# A nanobody against a bacterial peptidoglycan-binding domain-containing protein

The target is a peptidoglycan-binding domain-containing protein from bacteria: AQAPHPKAEPVSLNGAAKPASRDLIAKIQQGLINIAYADVKVDGVAGQQTRNAIRAFEKHYRLPETGEPSEAVLKKLKSIGAL

The starting binder is a nanobody, numbered sequentially along its chain: QVQLVESGGGLVQAGGSLRLSCAASGFTISNMNGHWYRQAPGKEREWVAAIRARDGRTHYADSVKGRFTISRDNAKNTVYLQMNSLKPEDTAVYYCNVGELVNNVLEPSYWGQGTQVTVSA

Co-folded model of the target and the binder:
């Protein structure tokens, strides 16, 4: 995906989703700590430990196992009562 | 021979109390986080409470905070859930789950078969 035109539309695929915000990541980290899926810092930075904990959570709740902090993960954490 | 068994469920009137037990055999839970979940018919499984092995810190879903208390007795290899001020919406099958943190992240865990709690109006 190149310069000008092409595709100013980060398109569906390799079009990167926007990077998760620091706030989003921190909320996810807090939720994972609350349900004891991780013992990580709530620092808003999705390091490997955070990504691994997200994947464990996703596996348990039968979400796609991406390991990425996402609005979907946050929504699931809220829906189960972790936040 | 590895087994995690919940007990203590039953029928209780609103406002009542029950204490659930989750006893492990064939393995030791002292280094494992404990969790309770519940699932009502037609709904997805809901996290209820957690207790950390490392420091005993507890966390609760907002819907049960102040009414439920999770605890553990490592000598009895058991996790407990004290449920007070029960409401009809607490009706569900309650599941115990324990798991060990490896590199500060929960690894595969053990689940019980569940115990039914029914709260009548």
């Amino acid at each position: 995906a190149q310069a000008p035109h092409p595709k100013a539309e980060p398109v569906s695929l390799n079009g990167a989703a926007k990077p998760a915000s620091r706030d989003l990541i921190a909320k996810i980290q807090q939720g994972l700590i609350n349900i004891a899926y991780a013992d990580v810092k709530v620092d808003g930075v999705a390091g490997q430990q955070t990504r691994n904990a997200i994947r464990a959570f996703e596996k348990h709740y039968r979400l796609p196992e991406t390991g990425e902090p996402s609005e979907a993960v946050l929504k699931k954490l809220k829906s189960i009562g972790a936040l | 021979q590895v087994q995690l068994v919940e007990s203590g469920g039953g029928l209780v009137q609103a406002g009542g109390s029950l204490r659930l037990s989750c006893a492990a055999s064939g393995f030791t839970i002292s280094n494992m986080n404990g969790h309770w979940y519940r699932q009502a018919p037609g709904k997805e499984r809901e996290w209820v409470a957690a207790i950390r092995a490392r420091d005993g810190r507890t966390h609760y879903a907002d819907s049960v905070k102040g009414r439920f208390t999770i605890s553990r007795d490592n000598a009895k290899n058991t996790v407990y859930l004290q449920m007070n001020s029960l409401k009809p919406e607490d009706t569900a099958v309650y599941y115990c789950n324990v798991g060990e943190l490896v590199n500060n992240v929960l690894e595969p865990s053990y689940w019980g078969q569940g115990t039914q709690v029914t709260v009548s109006a």

Every structure described here, and every gain, loss or tie in binding, comes from computation rather than measurement.

## Step 1: Gly99Ala + Asn104Tyr

Adding Gly99Ala + Asn104Tyr to the starting binder should make binding weaker. Both positions lie in CDR3, where Gly99 has no steady target contact and Asn104 rests against target Asp39 and Gln49, forming a backbone-to-backbone hydrogen bond with Asp39. The variant has no reliable pose, so neither swap can be singled out. The starting design remains the parent.

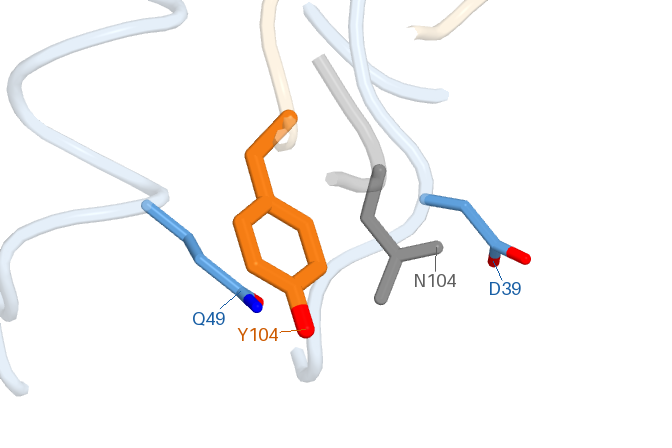
Asn104Tyr is overlaid on the parent's pose near target Asp39 and Gln49, with the old side chain gray, the new one orange and target residues blue. In every panel, a dashed line is a polar contact in that particular model; the description keeps to bonds found in a majority of the models.

## Step 2: Arg52Phe

Binding-wise, the Arg52Phe variant is predicted to be improved, and it becomes the parent. In CDR2, Arg52 forms a salt bridge with target Asp39, whereas Phe52 lies against target Ile33, Ala36 and Asp39. Binder Arg57 takes over the bridge, so the design seems to gain nonpolar contact while keeping its charge pair. That apparently outweighs the loss of a hydrogen bond between the two chains' Tyr37 residues and of binder Trp47's contact with target Ile80.

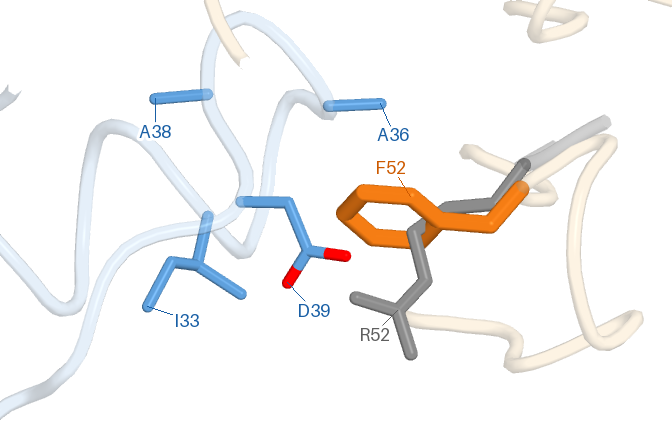
Arg52Phe is shown with target Ile33, Ala36, Ala38 and Asp39.

## Step 3: Asn33His

The takeaway for Asn33His is that predicted binding deteriorates sharply, so the parent stays. Asn33, in CDR1, touches target Ala36 and hydrogen-bonds to its backbone. Histidine keeps the contact but not the bond, a loss that probably matters in this parent.

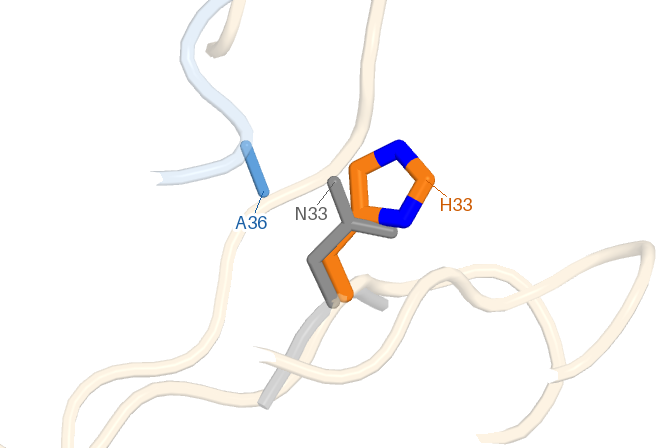
Asn33His is shown beside target Ala36.

## Step 4: Phe52His + His59Leu

Phe52His + His59Leu seems to hurt predicted binding badly and is dropped. One swap makes the CDR2 ring on target Ile33 and Ala36 more polar; the other removes a side chain that hydrogen-bonds to target Asn34. Either could be costly, but the variant's pose is too uncertain to tell.

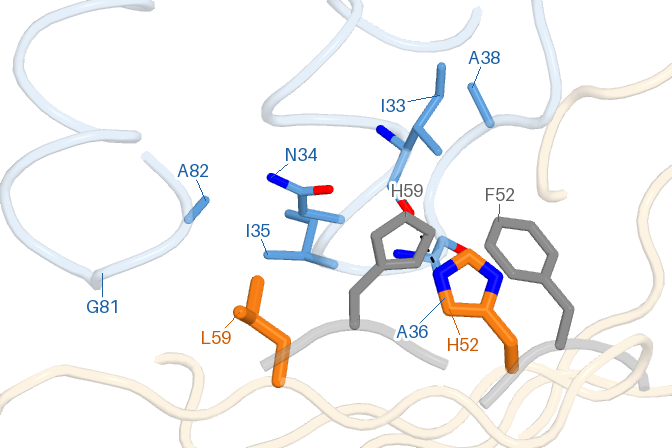
Phe52His and His59Leu are shown with target Ile33 through Ala36, Ala38, Gly81 and Ala82.

## Step 5: Asn33Trp

Adding Asn33Trp should make binding much weaker, and the parent stands. Tryptophan still touches target Ala36 but loses asparagine's hydrogen bond to its backbone. Binder His35 and Ala50 also lose their interactions with target Ile35, and binder Phe52 leaves target Ile33, suggesting that the bulky ring unsettles its neighbours.

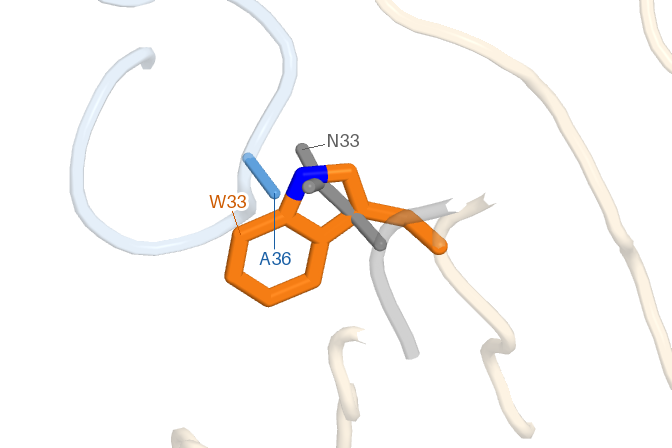
Asn33Trp is shown next to target Ala36.

## Step 6: Phe52Arg + Asn104His

In predicted binding, the Phe52Arg + Asn104His variant is severely impaired, and it is set aside. Binder His104 keeps the backbone bond with target Asp39 and adds a hydrogen bond to target Gln49. However, Arg52 only grazes target Ile33, and binder Arg57 loses its salt bridge to Asp39. Giving up both the ring's packing and the charge pair may outweigh the new bond.

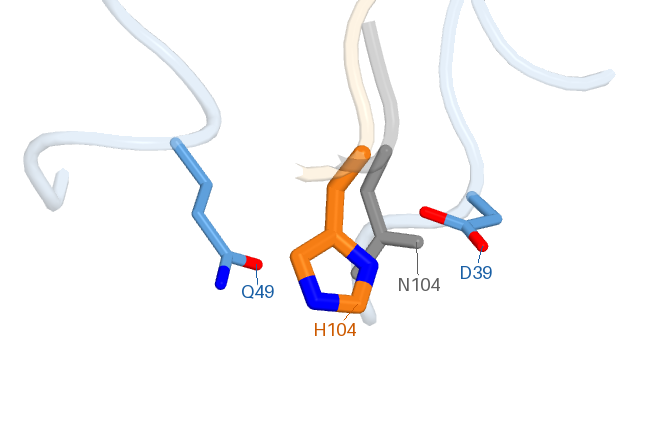
Asn104His is shown with target Asp39 and Gln49.

## Step 7: Phe52Tyr + Leu106Ile

For Phe52Tyr + Leu106Ile, the modelled result is that binding deteriorates, leaving the parent in place. Tyr52 keeps the ring's contacts and adds hydrogen bonds to the backbone of target Ile33 and Ala38. In CDR3, Ile106 still touches target Tyr37 but loses leucine's backbone bond with it, while binder Asn104 lets go of target Asp39. Isoleucine's branch close to the backbone may disturb this pairing, although neither swap is tested alone.

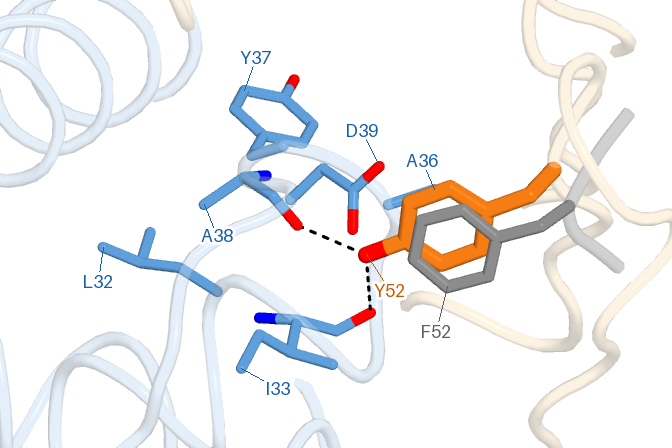
Phe52Tyr is shown with target Leu32, Ile33 and Ala36 through Asp39.

## Step 8: Arg57Lys + Asn103Arg

Arg57Lys + Asn103Arg appears to do great harm to predicted binding and is not kept. In the parent, CDR2's Arg57 pairs with target Asp39, while CDR3's Asn103 only brushes target Gln49. Lysine retains the charge but lacks arginine's broad hydrogen-bonding group. With no dependable pose for the variant, the cause remains open.

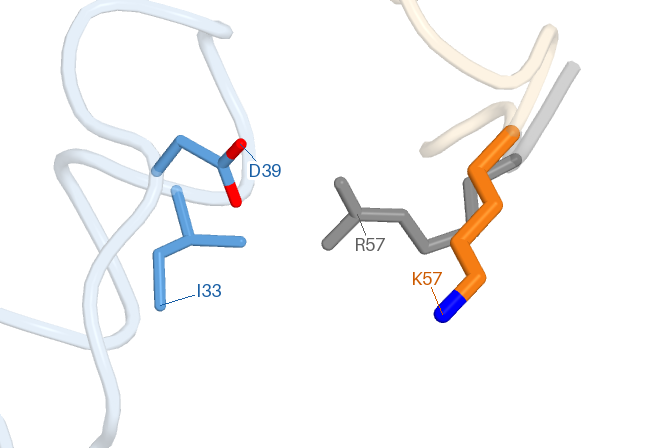
Arg57Lys is shown near target Ile33 and Asp39.

## Step 9: His35Leu + Ala50Ser

Adding His35Leu + Ala50Ser should make binding tighter, and the pair enters the parent. In CDR1, His35 touches target Ala36 and hydrogen-bonds to the backbone of target Ile35; leucine instead packs against that isoleucine. In CDR2, Ser50 keeps alanine's contact with target Ile35 and adds a hydrogen bond to the backbone of target Asn34.

Together they plausibly suit a helix end that offers both a nonpolar side chain and backbone polar groups. Binder Tyr37 also gains a hydrogen bond to target Tyr61, although binder Asn104 loses its hold on target Asp39.

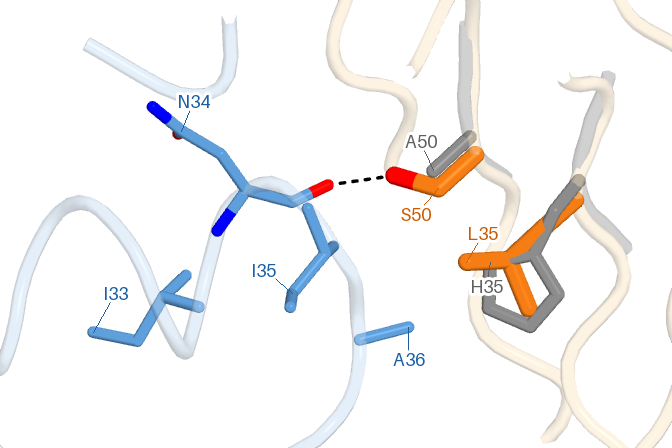
His35Leu and Ala50Ser are shown with target Ile33, Asn34, Ile35 and Ala36.

## Step 10: Asn33His + Gly99Ala

As modelled, the Asn33His + Gly99Ala variant has improved binding and becomes the parent. His33 again touches target Ala36 without asparagine's backbone hydrogen bond, and Ala99, like glycine, has no steady target contact. Binder Asn104 gains contact with target Asn52, while binder Tyr37 loses its bond to target Tyr61.

These contacts do not explain the gain. Both swaps appeared earlier in poorer variants, so their effects probably depend on their surroundings, which now include binder Leu35 and Ser50.

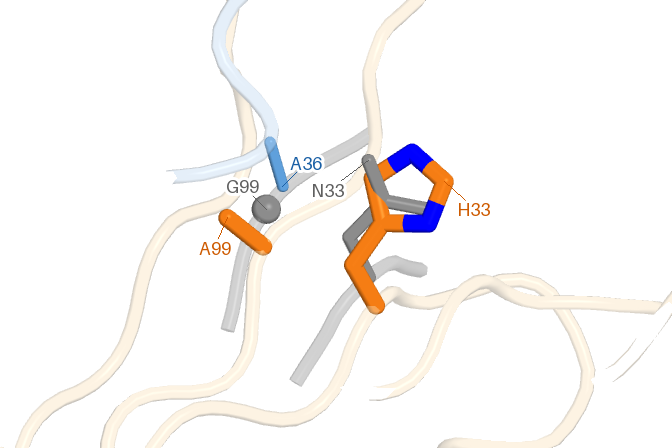
Asn33His and Gly99Ala are shown with target Ala36.

## Step 11: Leu35Ile + Phe52Gly

The upshot of Leu35Ile + Phe52Gly is that predicted binding deteriorates steeply, so the parent stays. Binder Leu35 and Phe52 together cover target Ile33, Ile35 and Ala36. Reshaping one side chain and deleting the other probably strips much of this nonpolar cover, though no trustworthy pose emerges to confirm it.

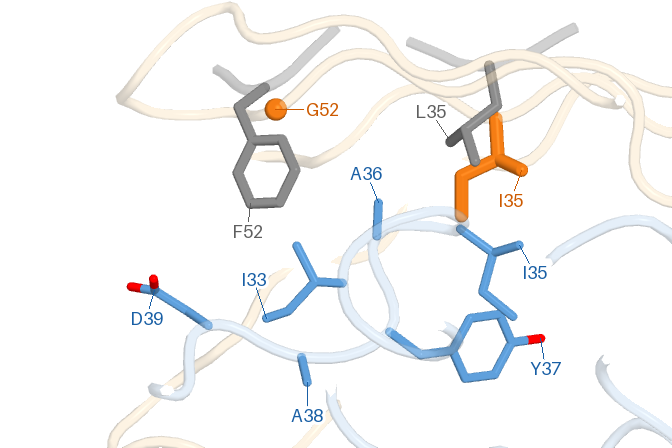
Leu35Ile and Phe52Gly are shown with target Ile33 and Ile35 through Asp39.

## Step 12: His59Tyr

His59Tyr seems to matter little for predicted binding, and the parent is retained. Both rings lie against target Ile33 and Asn34. Tyrosine gives up histidine's hydrogen bond to Asn34, while framework Glu44 of the binder gains contact with target Ile80. The bond appears dispensable when a ring preserves the packing.

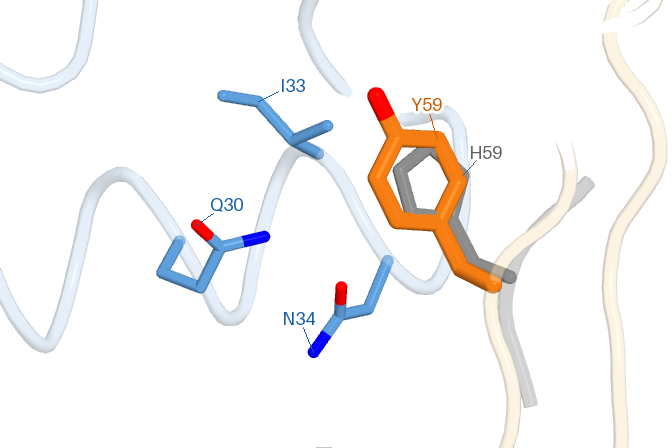
His59Tyr is shown with target Gln30, Ile33 and Asn34.

## Step 13: Phe52Arg + Ser109Asn

Adding Phe52Arg + Ser109Asn should make binding far weaker, and the pair is discarded. Arg52 takes the salt bridge with target Asp39 from binder Arg57, and the ring's contacts with target Ile33 and Ala36 disappear. CDR3 position 109 has no steady target contact before or after, so lost packing is the likelier cause, though unproven.

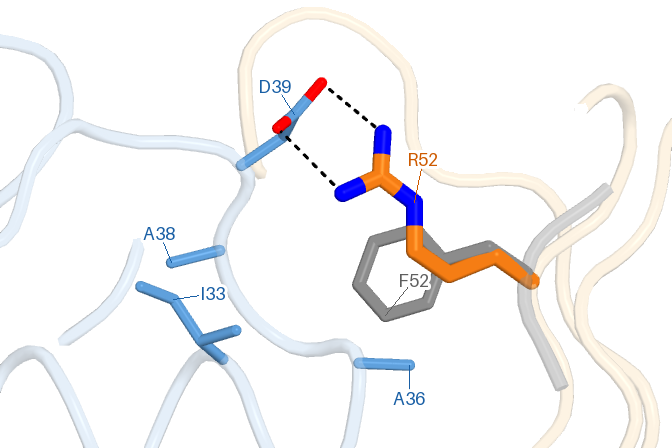
Phe52Arg is shown with target Ile33, Ala36, Ala38 and Asp39.

## Step 14: His59Tyr + Pro108Glu

Binding is predicted to be improved in the His59Tyr + Pro108Glu variant, which becomes the parent. Tyr59 behaves as before, and CDR3 position 108 has no steady target contact with either side chain. Nearby, binder Leu101 shifts from target Tyr37 to Asp39, and the backbone of binder Asn103 gains a hydrogen bond to target Gln49.

Because His59Tyr alone is about neutral in the same parent, the gain points to Pro108Glu, by itself or together with the tyrosine. Removing proline's constraint may let CDR3 settle differently.

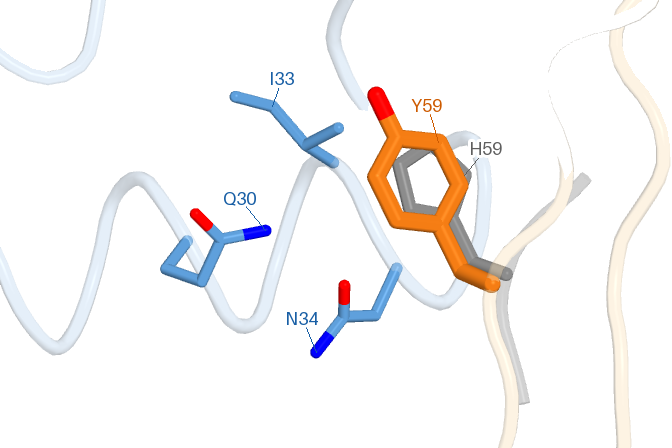
His59Tyr is shown beside target Gln30, Ile33 and Asn34.

## Step 15: Ala99Ser + Asn104Thr

With Ala99Ser + Asn104Thr, computed binding holds roughly steady, and the parent stays. Binder position 99 only skims target Ala36 in either form. Binder Asn104, by now back against target Asp39, forms a backbone bond with it that threonine preserves. A main-chain interaction can plausibly survive such a modest side-chain change.

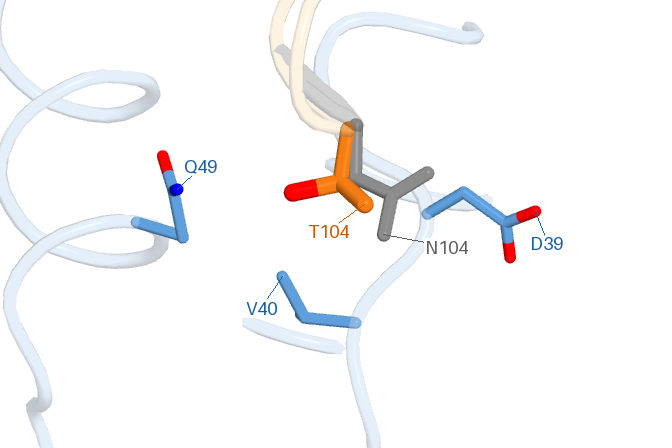
Asn104Thr is shown with target Asp39, Val40 and Gln49.

## Step 16: Tyr59Asp

Tyr59Asp seems to hurt predicted binding and is rejected. Tyrosine covers target Ile33 and Asn34, whereas the short, charged aspartate scarcely reaches Asn34. Binder Phe52 also loses contact with target Ala36 and Asp39, and binder Arg57 loses its salt bridge. The ring at 59 may therefore help seat the rest of CDR2.

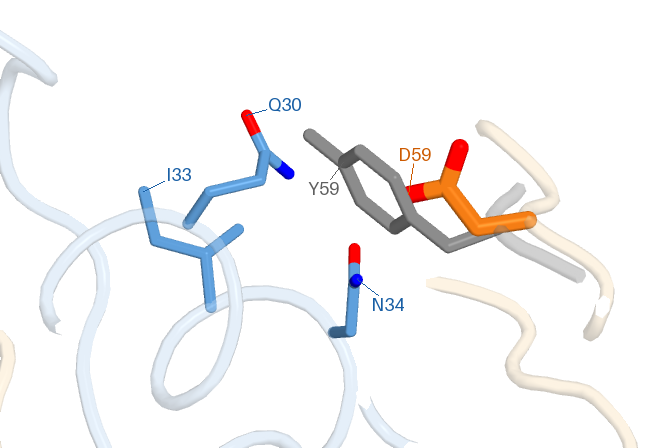
Tyr59Asp is shown with target Gln30, Ile33 and Asn34.

## Step 17: Phe52Arg + Asn104Ser

Adding Phe52Arg + Asn104Ser should make binding little different, so the parent stands. Arg52 gives up the ring's packing and again replaces binder Arg57 as the partner of target Asp39. Ser104 keeps the backbone pairing with Asp39 and adds another hydrogen bond to that residue's backbone. This bond, or the changed parent, may offset the lost ring, so arginine at 52 is not always costly.

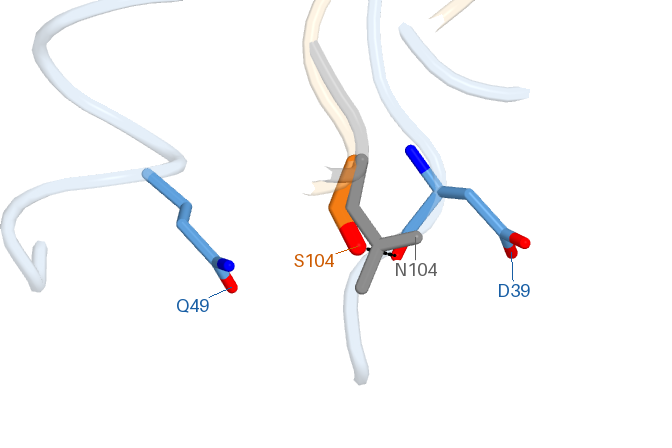
Asn104Ser is shown with target Asp39 and Gln49.

## Step 18: Leu101Met

In predicted binding, the Leu101Met variant is essentially unchanged, and it is not adopted. Leu101, in CDR3, rests on target Ala38 and Asp39; methionine does the same and also reaches target Ala36. Either nonpolar side chain seems adequate here.

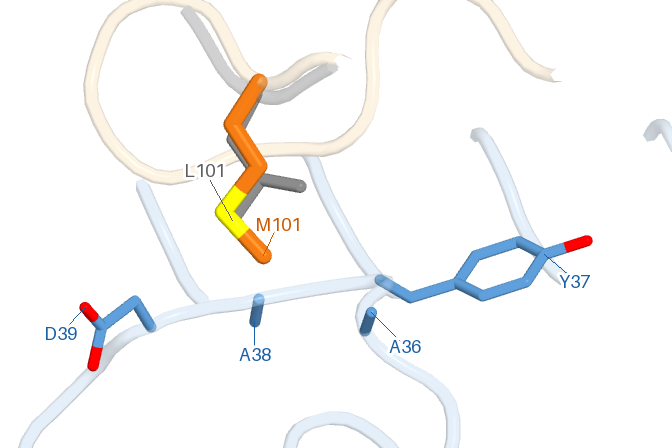
Leu101Met is shown with target Ala36, Tyr37, Ala38 and Asp39.

## The resulting design

The best design comes from step 14 and carries Asn33His + His35Leu + Ala50Ser + Arg52Phe + His59Tyr + Gly99Ala + Pro108Glu. It is predicted to bind far better than the starting nanobody, with a confidently modelled interface.

Its sequence is: QVQLVESGGGLVQAGGSLRLSCAASGFTISNMHGLWYRQAPGKEREWVASIFARDGRTYYADSVKGRFTISRDNAKNTVYLQMNSLKPEDTAVYYCNVAELVNNVLEESYWGQGTQVTVSA

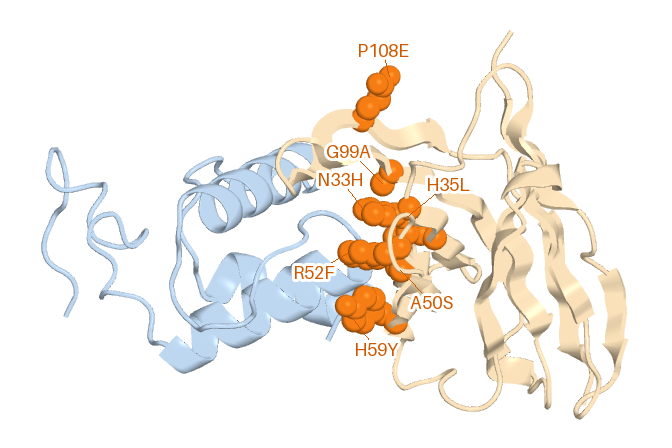
The whole complex is shown with the target pale blue, the binder pale orange and the side chains that differ from the start as orange spheres.

## What this target wants from a binder

The predictions favor covering target Ile33 through Asp39, where a helix runs into a loop, with nonpolar side chains and a few well-placed polar groups. On the binder, that means phenylalanine at 52 against target Ile33 and Ala36, a ring at 59 over target Ile33 and Asn34, and an arginine to pair with target Asp39. Binder Leu35 and Ser50 are favored as a pair, for packing on target Ile35 and bonding to the backbone of target Asn34.

In the binder's CDR3, the models favor backbone bonds from 104 to target Asp39 and from Leu106 to target Tyr37. Asparagine, threonine and serine all preserve the first, and leucine or methionine serves at 101. Two binder contacts never directly varied also persist: Val105 lies on target Gln49, Asn52 and Ala53, while framework Glu44 and Trp47 meet target Lys76 and Asn34–Ile35, respectively.

The predictions argue against tryptophan at binder position 33, aspartate at 59, and giving up the ring at 52 without compensation. They also favor judging swaps in context: His33 fares badly in one parent yet belongs to the best design, as do residues at 99 and 108 that have little or no contact with the target.